A single arginine marks the only helical position in a site otherwise built from strands and loops. The site belongs to a TOBE domain-containing protein from Streptosporangiaceae, possibly represented here by just one domain, and the binder is a 123-residue nanobody. All structures and binding effects described below are computed predictions, and none is an experimental measurement.

Target sequence: MNHLPGLVSGDRVTVLGQTLPVEGQAPDTAQADVLVRPEAVLVTPDAEGDGIVMVSSFRGSTARLRVRLGDGTEVLADVPGHDSARFAPGTAVRIGLVERPVLVSARSETGAAAAVPEPDVV

Starting nanobody: QVQLVESGGGLVQAGGSLRLSCAASGRTDSIAPMAWFRQAPGKEREFVAAVNKGGNEFYADSVKGRFTISRDNAKNTVFLQMNSLKPEDTAVYYCAAQERGRDSDDPDPEYYWGQGTQVTVSS

Computed backbone of the complex, before any changes:
């Protein structure tokens, strides 16, 4: 599960440059944590893309990518396993989200400073 | 086609510094990101650092804060300044570059690789 920073305005949230409907009740705060499953992330090879594949883990029918964006954000994405050769570490990519409502939660203003370490999902 | 030539590798003591260079030649006007990878004996090749066309810099966690990637667009050259070197940094370092897709019908980038330069960090 990805936890991505988003900005809420009304019943919509802007995340990764996309504006999507909030699923359920939108929080009262403008800053939100957007919950996105790896299978809802769209990844396209693009030498001019803003992301770089950091790790590619073959899992059989899928491969899981860890993509880092220019701002330091990391995104987990699942791609078909037969496409894994297109996404070797170091590959430039463009990422997006499936156009559907997303779950959000209120986000701490100083989230990085208040973060409690948890095991990463790779 | 694009050719990449690395230089600057060598033997250095732990705590020391090296600066790697990678010069691109050939059809360089379509190159977008350039990157450094490394491969230690018995390990898989791993990503080290990249700089994209927009100038954004990307670093593996293991080197962030110690290594700096930079690019001289006039000379089509990318550099890797490696400071505070550790024995764990010992590897063959490879330069890589991605070419923009030739047109919108085939957007997949092409990869070019150098031959590698050895970096050995002694304790």
């Amino acid at each position: 599960m990805n936890h991505l920073p988003g900005l809420v305005s009304g019943d919509r949230v802007t995340v990764l440059g996309q504006t999507l409907p909030v699923e359920g009740q939108a929080p009262d705060t403008a800053q939100a944590d957007v919950l996105v499953r790896p299978e809802a992330v769209l990844v396209t090879p693009d030498a001019e893309g803003d992301g770089i594949v950091m790790v590619s883990s073959f899992r059989g029918s899928t491969a899981r990518l860890r993509v880092r964006l220019g701002d330091g954000t990391e995104v987990l994405a699942d791609v078909p396993g037969h496409d894994s050769a297109r996404f070797a570490p170091g590959t430039a990519v463009r990422i997006g989200l499936v156009e559907r409502p997303v779950l959000v939660s209120a986000r701490s203003e100083t989230g990085a400073a208040a973060a409690v370490p948890e095991p990463d999902v790779v | 086609q694009v050719q990449l030539v690395e230089s600057g590798g060598g033997l250095v003591q732990a705590g020391g510094s090296l600066r790697l260079s990678c010069a691109a030649s050939g059809r360089t006007d379509s190159i977008a990101p350039m990157a450094w990878f490394r491969q230690a004996p018995g390990k898989e090749r791993e990503f080290v650092a990249a700089v994209n066309k927009g100038g954004n810099e990307f670093y593996a966690d293991s080197v962030k804060g110690r290594f700096t990637i930079s690019r001289d667009n006039a000379k089509n050259t990318v550099f890797l300044q490696m400071n505070s070197l550790k024995p764990e940094d010992t590897a063959v370092y490879y330069c890589a570059a991605q070419e923009r897709g030739r047109d919108s019908d085939d957007p997949d980038p092409e990869y070019y690789w150098g031959q590698g330069t050895q970096v050995t960090v002694s304790s």

Residues are numbered sequentially along each chain, without an antibody numbering scheme. Every replacement is made in the binder, and the residues it touches belong to the target. Each candidate is built on, and compared with, the current lead, initially the starting nanobody.

## Candidate 1

In p.Pro33Leu + p.Asp108Ala + p.Tyr111Trp, the original CDR1 proline rests on the target's Ala47, while in CDR3 the aspartate forms a salt bridge with Arg86 and the tyrosine lies against Thr91. Once these replacements are made, the predicted interaction is undermined. The salt bridge disappears, Leu33 and Trp111 only graze the target, and binder Gln98 loses its hydrogen bond to Ala92. Any of these losses could contribute.

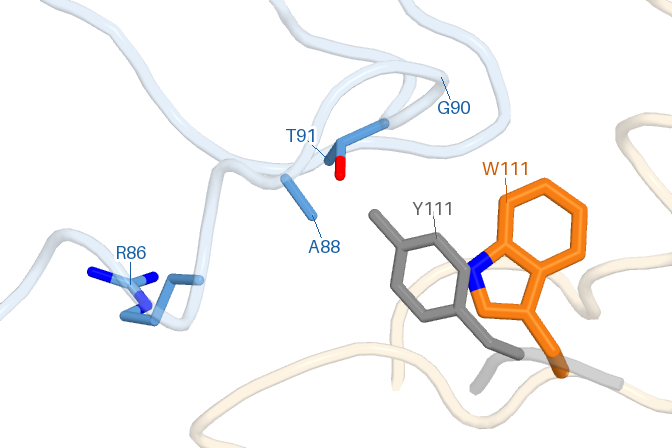
The p.Tyr111Trp replacement, with the old side chain in gray, the new one in orange, and target Arg86, Ala88, Gly90 and Thr91 in blue. The close-ups each come from a single predicted structure, whose polar contacts are dashed; the description keeps to bonds found in a majority of the models.

## Candidate 2

The combination p.Asn52Ser + p.Asn56Gly + p.Tyr59Phe alters CDR2, where Asn52 brushes the target's Gly49 and Asp50, Asn56 contacts Gly70, and Tyr59 makes a backbone hydrogen bond to Arg68. For this variant, predicted affinity declines sharply. No reliable binding arrangement emerges, so the cause cannot be located.

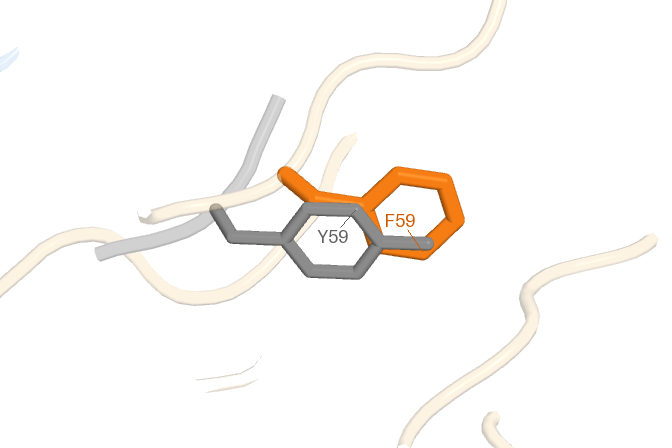
The p.Tyr59Phe replacement, with no target residue near enough to be drawn.

## Candidate 3

The replacement p.Tyr111Asn removes the CDR3 ring that lies against the target's Thr91. The mutant looks like a step backward in the model. Asn111 makes no lasting contact, probably because a short polar side chain cannot cover the same surface.

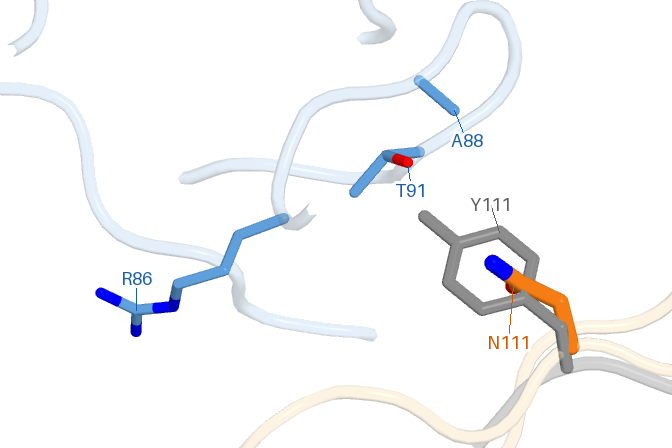
The p.Tyr111Asn replacement near target Arg86, Ala88 and Thr91.

## Candidate 4

In p.Ala32Ser + p.Asp105Ser + p.Asp108Pro, Ala32 of CDR1 starts against the target's Ala47, Asp105 of CDR3 has no steady partner, and Asp108 pairs with Arg86. The variant gives a predicted loss of affinity. Ser32 gains a hydrogen bond to the Ala47 backbone, but neither Ser105 nor Pro108 engages the target. The missing salt bridge is a plausible cause, though it is not tested alone.

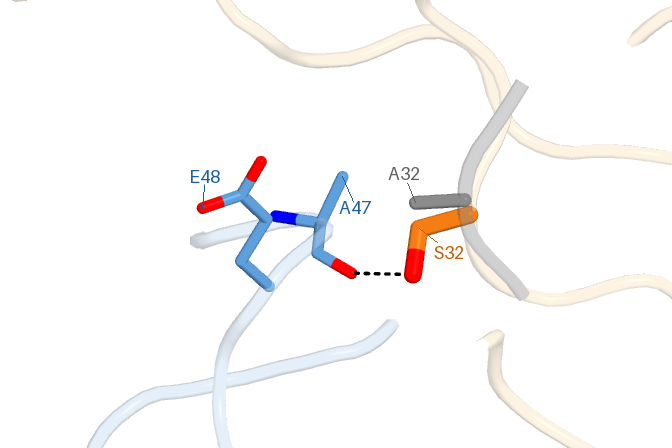
The p.Ala32Ser replacement beside target Ala47 and Glu48.

## Candidate 5

The pair p.Phe58Leu + p.Asp108Asn changes a CDR2 ring that lies across the target's Ile52, Arg68, Leu69 and Gly70, and neutralizes the partner of Arg86. Once both are made, the modelled interaction is severely undermined. The complex has no dependable pose, and this candidate cannot separate loss of the ring from loss of the charge.

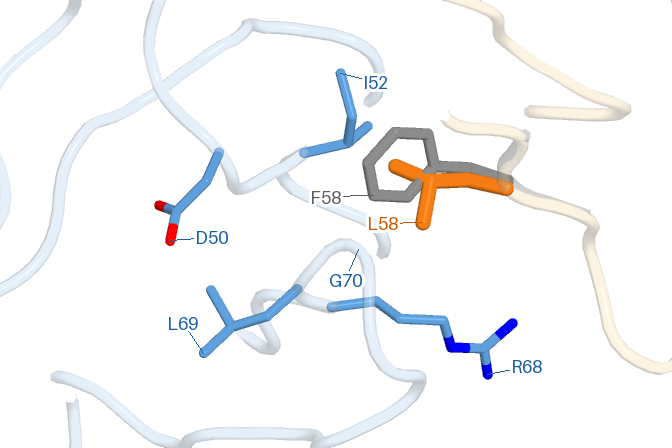
The p.Phe58Leu replacement, overlaid on the earlier design's pose, near target Ile52, Arg68, Leu69 and Gly70.

## Candidate 6

Here p.Phe58Leu stands alone, altering the same contact with the target's Ile52 and Arg68 to Gly70. For this variant, computed affinity declines steeply. Again no convincing pose is found, so this replacement suffices for the damage. Leucine is hydrophobic too, which suggests that the patch needs the broad, flat face of a ring.

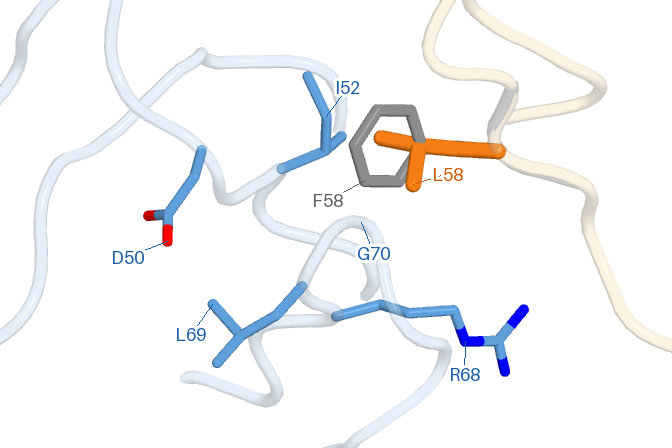
The single p.Phe58Leu replacement, overlaid on the earlier design's pose, near target Asp50, Ile52 and Arg68 to Gly70.

## Candidate 7

The replacement p.Glu99Val affects a CDR3 residue that only skims the target's Ala47. The mutant looks like an improvement in the prediction and becomes the current lead. Val99 touches Ala47 just as lightly, so contacts do not explain the gain. Removing a negative charge near the target's acidic Asp46 to Asp50 loop may help.

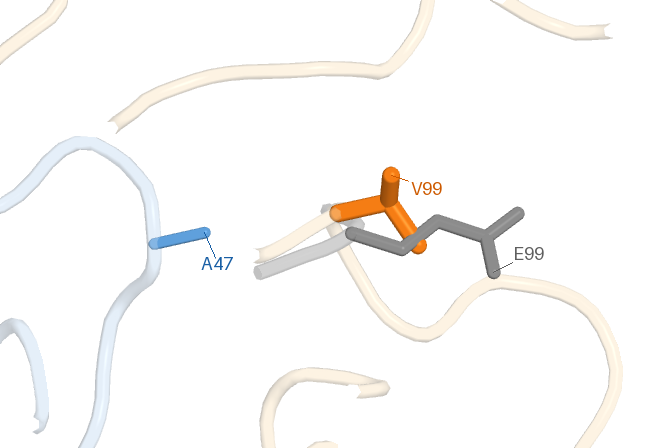
The p.Glu99Val replacement beside target Ala47.

## Candidate 8

With p.Ala50Ile, a larger side chain replaces a CDR2 alanine that hardly reaches the target's Ile52. The result is a predicted loss of affinity. Ile50 does pack against Ile52, but its branched bulk may crowd a surface that binder Phe58 already occupies.

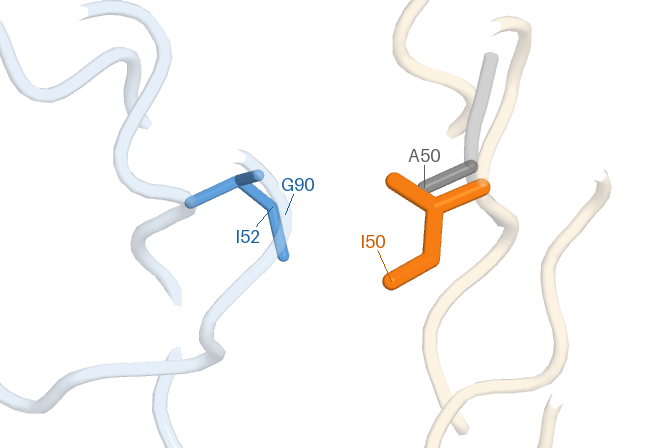
The p.Ala50Ile replacement near target Ile52 and Gly90.

## Candidate 9

In the current lead, the tyrosine removed by p.Tyr111Leu hydrogen-bonds to the target's Thr91. Once the replacement is made, the predicted interaction is greatly undermined. Leu111 finds no stable partner, and binder Pro109 leaves Pro45, although framework Phe37 gains contact with Gly90. Like asparagine, leucine seems to lack the reach of an aromatic side chain.

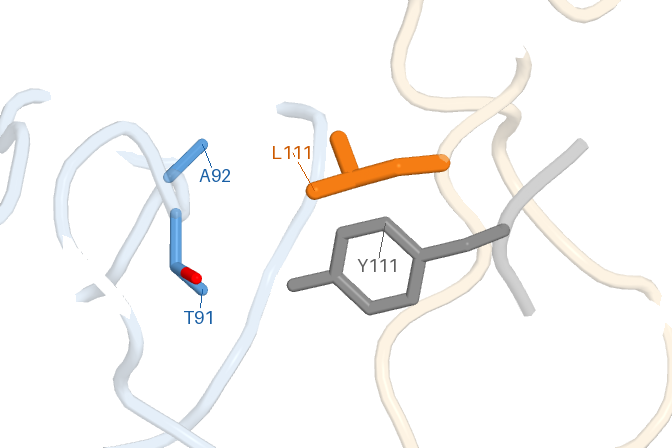
The p.Tyr111Leu replacement near target Thr91 and Ala92.

## Candidate 10

In p.Asn56Trp + p.Arg100His, the CDR2 asparagine contacts the target's Gly70, and the CDR3 arginine both packs and forms a salt bridge with Glu48. For this variant, modelled affinity declines markedly. Trp56 still touches Gly70, but His100 contacts Ala47 instead, and binder Gln98 loses its hydrogen bond to Gly90. Histidine, shorter and mostly uncharged, is probably a poor partner for glutamate, though the tryptophan may share the blame.

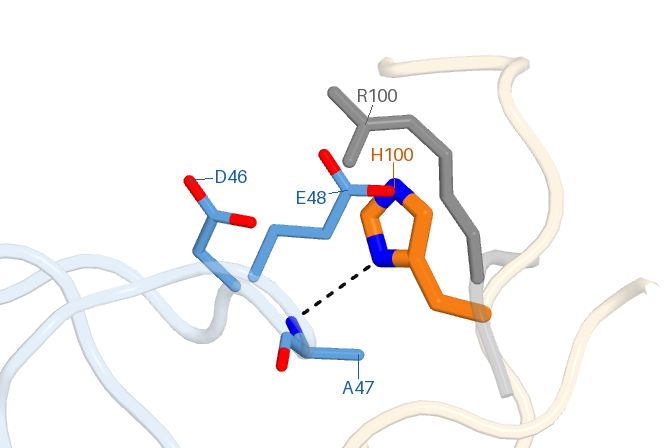
The p.Arg100His replacement beside target Asp46, Ala47 and Glu48.

## Candidate 11

The pair p.Asp105Ser + p.Tyr111Trp changes an aspartate with no steady target contact and the tyrosine bonded to Thr91. This mutant looks like a computed improvement, and both replacements enter the current lead. Ser105 remains unengaged, while Trp111 packs against Gly90 and Thr91. The wider ring and the reduced negative charge could each help. Both replacements appeared earlier in weaker candidates, where companion changes may have masked a benefit.

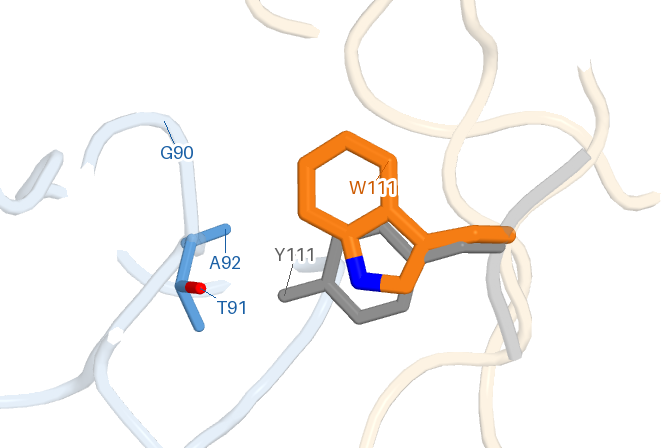
The p.Tyr111Trp replacement near target Gly90, Thr91 and Ala92.

## Candidate 12

In p.Ala32Gly + p.Asp103Ser + p.Ser104Gly, the alanine rests on the target's Ala47, and neither CDR3 residue makes a lasting contact. The variant gives a predicted affinity gain and becomes the current lead. Gly32 just brushes Ala47, and positions 103 and 104 stay free. Elsewhere, binder Pro33 and Gln98 pack against Ala92 and Asp106 forms a salt bridge with Arg94, while Lys53 loses its bridge to Glu48. Added flexibility may let the loops settle differently, but no single replacement can be credited.

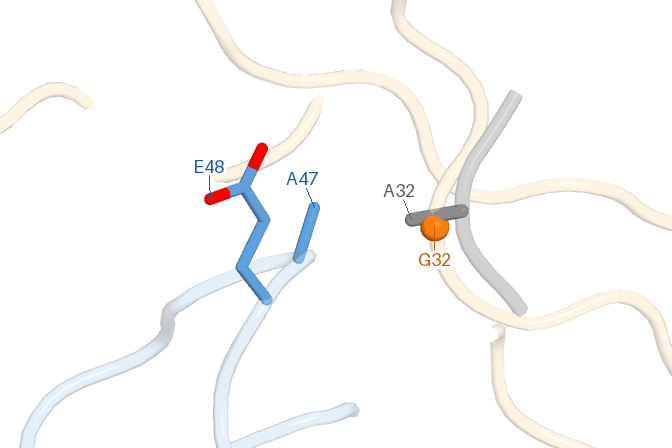
The p.Ala32Gly replacement beside target Ala47 and Glu48.

## Candidate 13

The replacement p.Phe58Thr puts a small polar residue in place of the ring covering the target's Ile52 and Arg68 to Gly70. Once it is made, the computed interaction is badly undermined. Thr58 touches Ile52, Met54 and Arg68 but misses Leu69 and Gly70. The binder also loses its links from Gln98 to Gly90, Asp106 to Arg94 and Trp111 to Thr91, suggesting that the ring positions the whole interface.

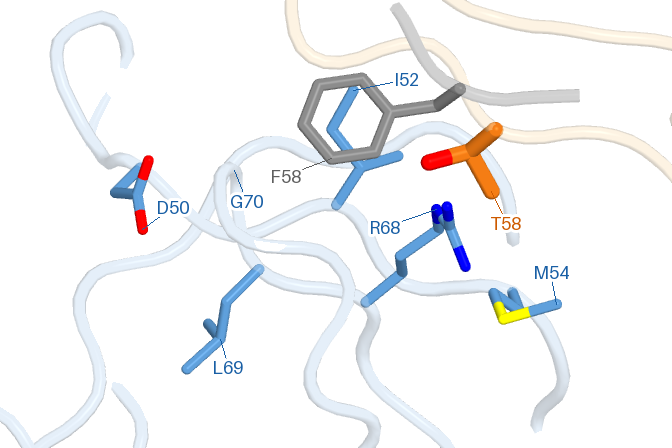
The p.Phe58Thr replacement near target Ile52, Met54 and Arg68 to Gly70.

## Candidate 14

The pair p.Gly32Thr + p.Phe58Asn alters the glycine grazing the target's Ala47 and the same CDR2 ring. For this variant, expected affinity declines drastically. No trustworthy pose results. This agrees with the other losses of Phe58, although the threonine's share is unknown.

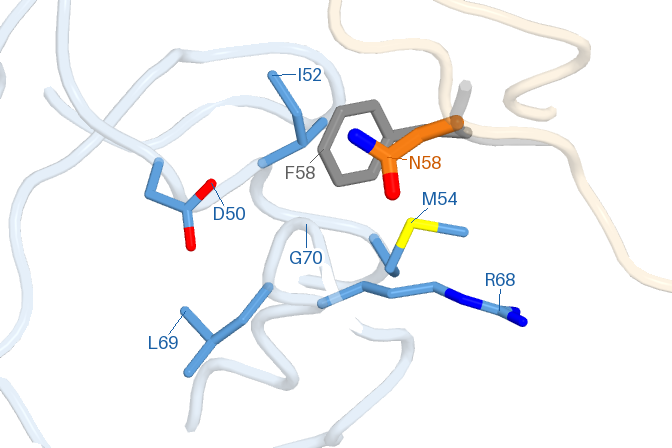
The p.Phe58Asn replacement near target Ile52, Met54 and Arg68 to Gly70.

## Candidate 15

In p.Pro33Met + p.Gln98Leu, the proline contacts the target's Ala47, Ile52 and Ala92. The CDR3 glutamine hydrogen-bonds to the backbone of Gly90 and Ala92 and lies against Thr91 and Ala92. The mutant looks like a step backward in the prediction. Met33 makes a backbone hydrogen bond with Ala47 and touches Ala92, Leu98 packs against both alanines, and binder Trp111 leaves Thr91. Leucine's side chain cannot replace the amide's hydrogen bonds, which may matter alongside the lost rigidity of proline.

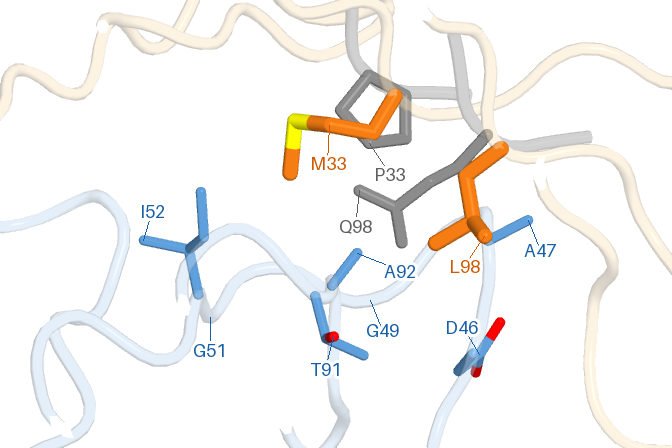
The p.Gln98Leu and p.Pro33Met replacements near target Ala47, Ile52, Thr91 and Ala92.

## Candidate 16

The pair p.Asn56Leu + p.Gln98Pro replaces the amides that meet the target's Gly70 and its Gly90 to Ala92 segment, respectively. The variant gives a large predicted loss of affinity. No credible pose is obtained. Proline would forfeit the glutamine's hydrogen bonds and might distort CDR3, but its effect cannot be separated from that of Leu56.

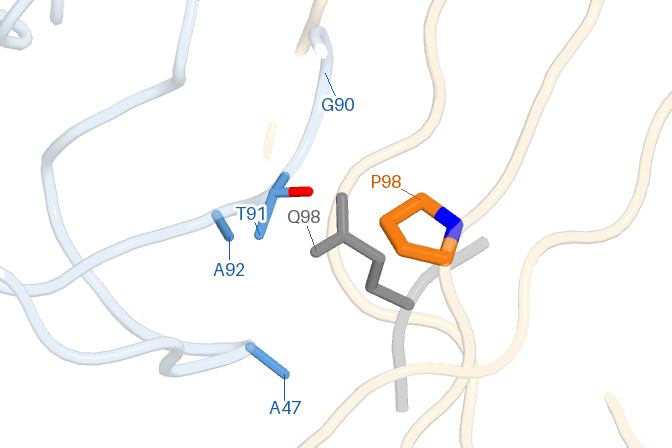
The p.Gln98Pro replacement near target Ala47 and Gly90 to Ala92.

## Candidate 17

With p.Gly32Glu, an acidic side chain enters where glycine lightly touches the target's Ala47. Once the replacement is made, the modelled interaction is undermined. Glu32 packs against Ala47 and Glu48, and binder Arg100 gains packing with Glu48. However, the two glutamates now lie close together, and their repulsion probably outweighs the added contact.

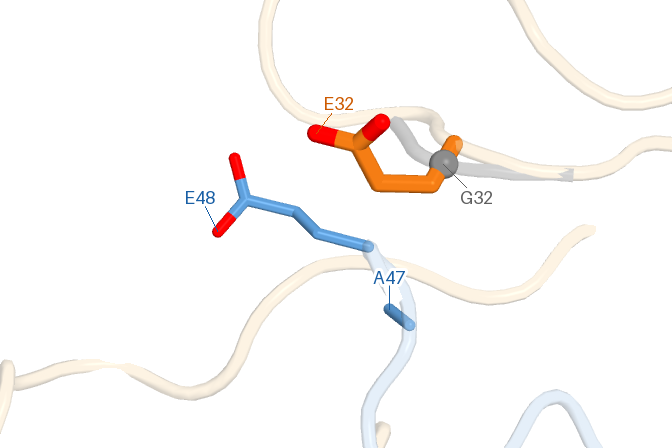
The p.Gly32Glu replacement beside target Ala47 and Glu48.

## The resulting design

The best design is candidate 12, which carries p.Ala32Gly + p.Glu99Val + p.Asp103Ser + p.Ser104Gly + p.Asp105Ser + p.Tyr111Trp. It is predicted to bind far better than the starting nanobody, with a confidently modelled interface.

Final nanobody: QVQLVESGGGLVQAGGSLRLSCAASGRTDSIGPMAWFRQAPGKEREFVAAVNKGGNEFYADSVKGRFTISRDNAKNTVFLQMNSLKPEDTAVYYCAAQVRGRSGSDPDPEWYWGQGTQVTVSS

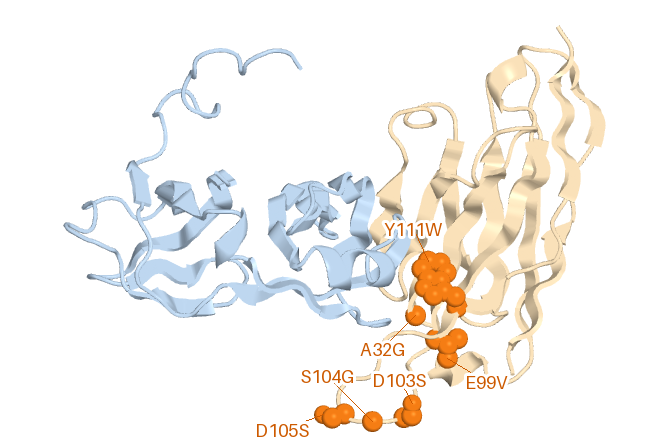
The whole final complex, with the target in pale blue, the binder in pale orange and side chains that differ from the start as orange spheres.

## What the predictions favor

The predictions favor two aromatic anchors on the binder. Phe58 covers the target's Ile52 and Arg68 to Gly70, and every non-aromatic replacement tried there fares far worse. Position 111 suits tryptophan or tyrosine against Thr91, rather than leucine or asparagine.

Between them, binder Gln98 supplies an amide for the backbone of Gly90 and Ala92, and Pro33 fits against Ala47, Ile52 and Ala92. Arg100, Asp108 and Asp106 complement the target's Glu48, Arg86 and Arg94, respectively. These residues seem worth keeping, although none is varied alone, and Asp106 is not varied at all. The same caution applies to Asn56 against Gly70, and to the untested packing of framework Phe47 on Met54, Pro89 and Gly90 and of Pro109 on Pro45 to Ala47.

The models also favor small residues at binder positions 32 and 50 and valine over glutamate at 99, and every improvement removes an unpaired acidic residue from CDR3. They disfavor losing either ring, breaking the salt bridges from CDR3, adding bulk against the target's Ile52 at position 50, and placing a negative charge beside its Glu48.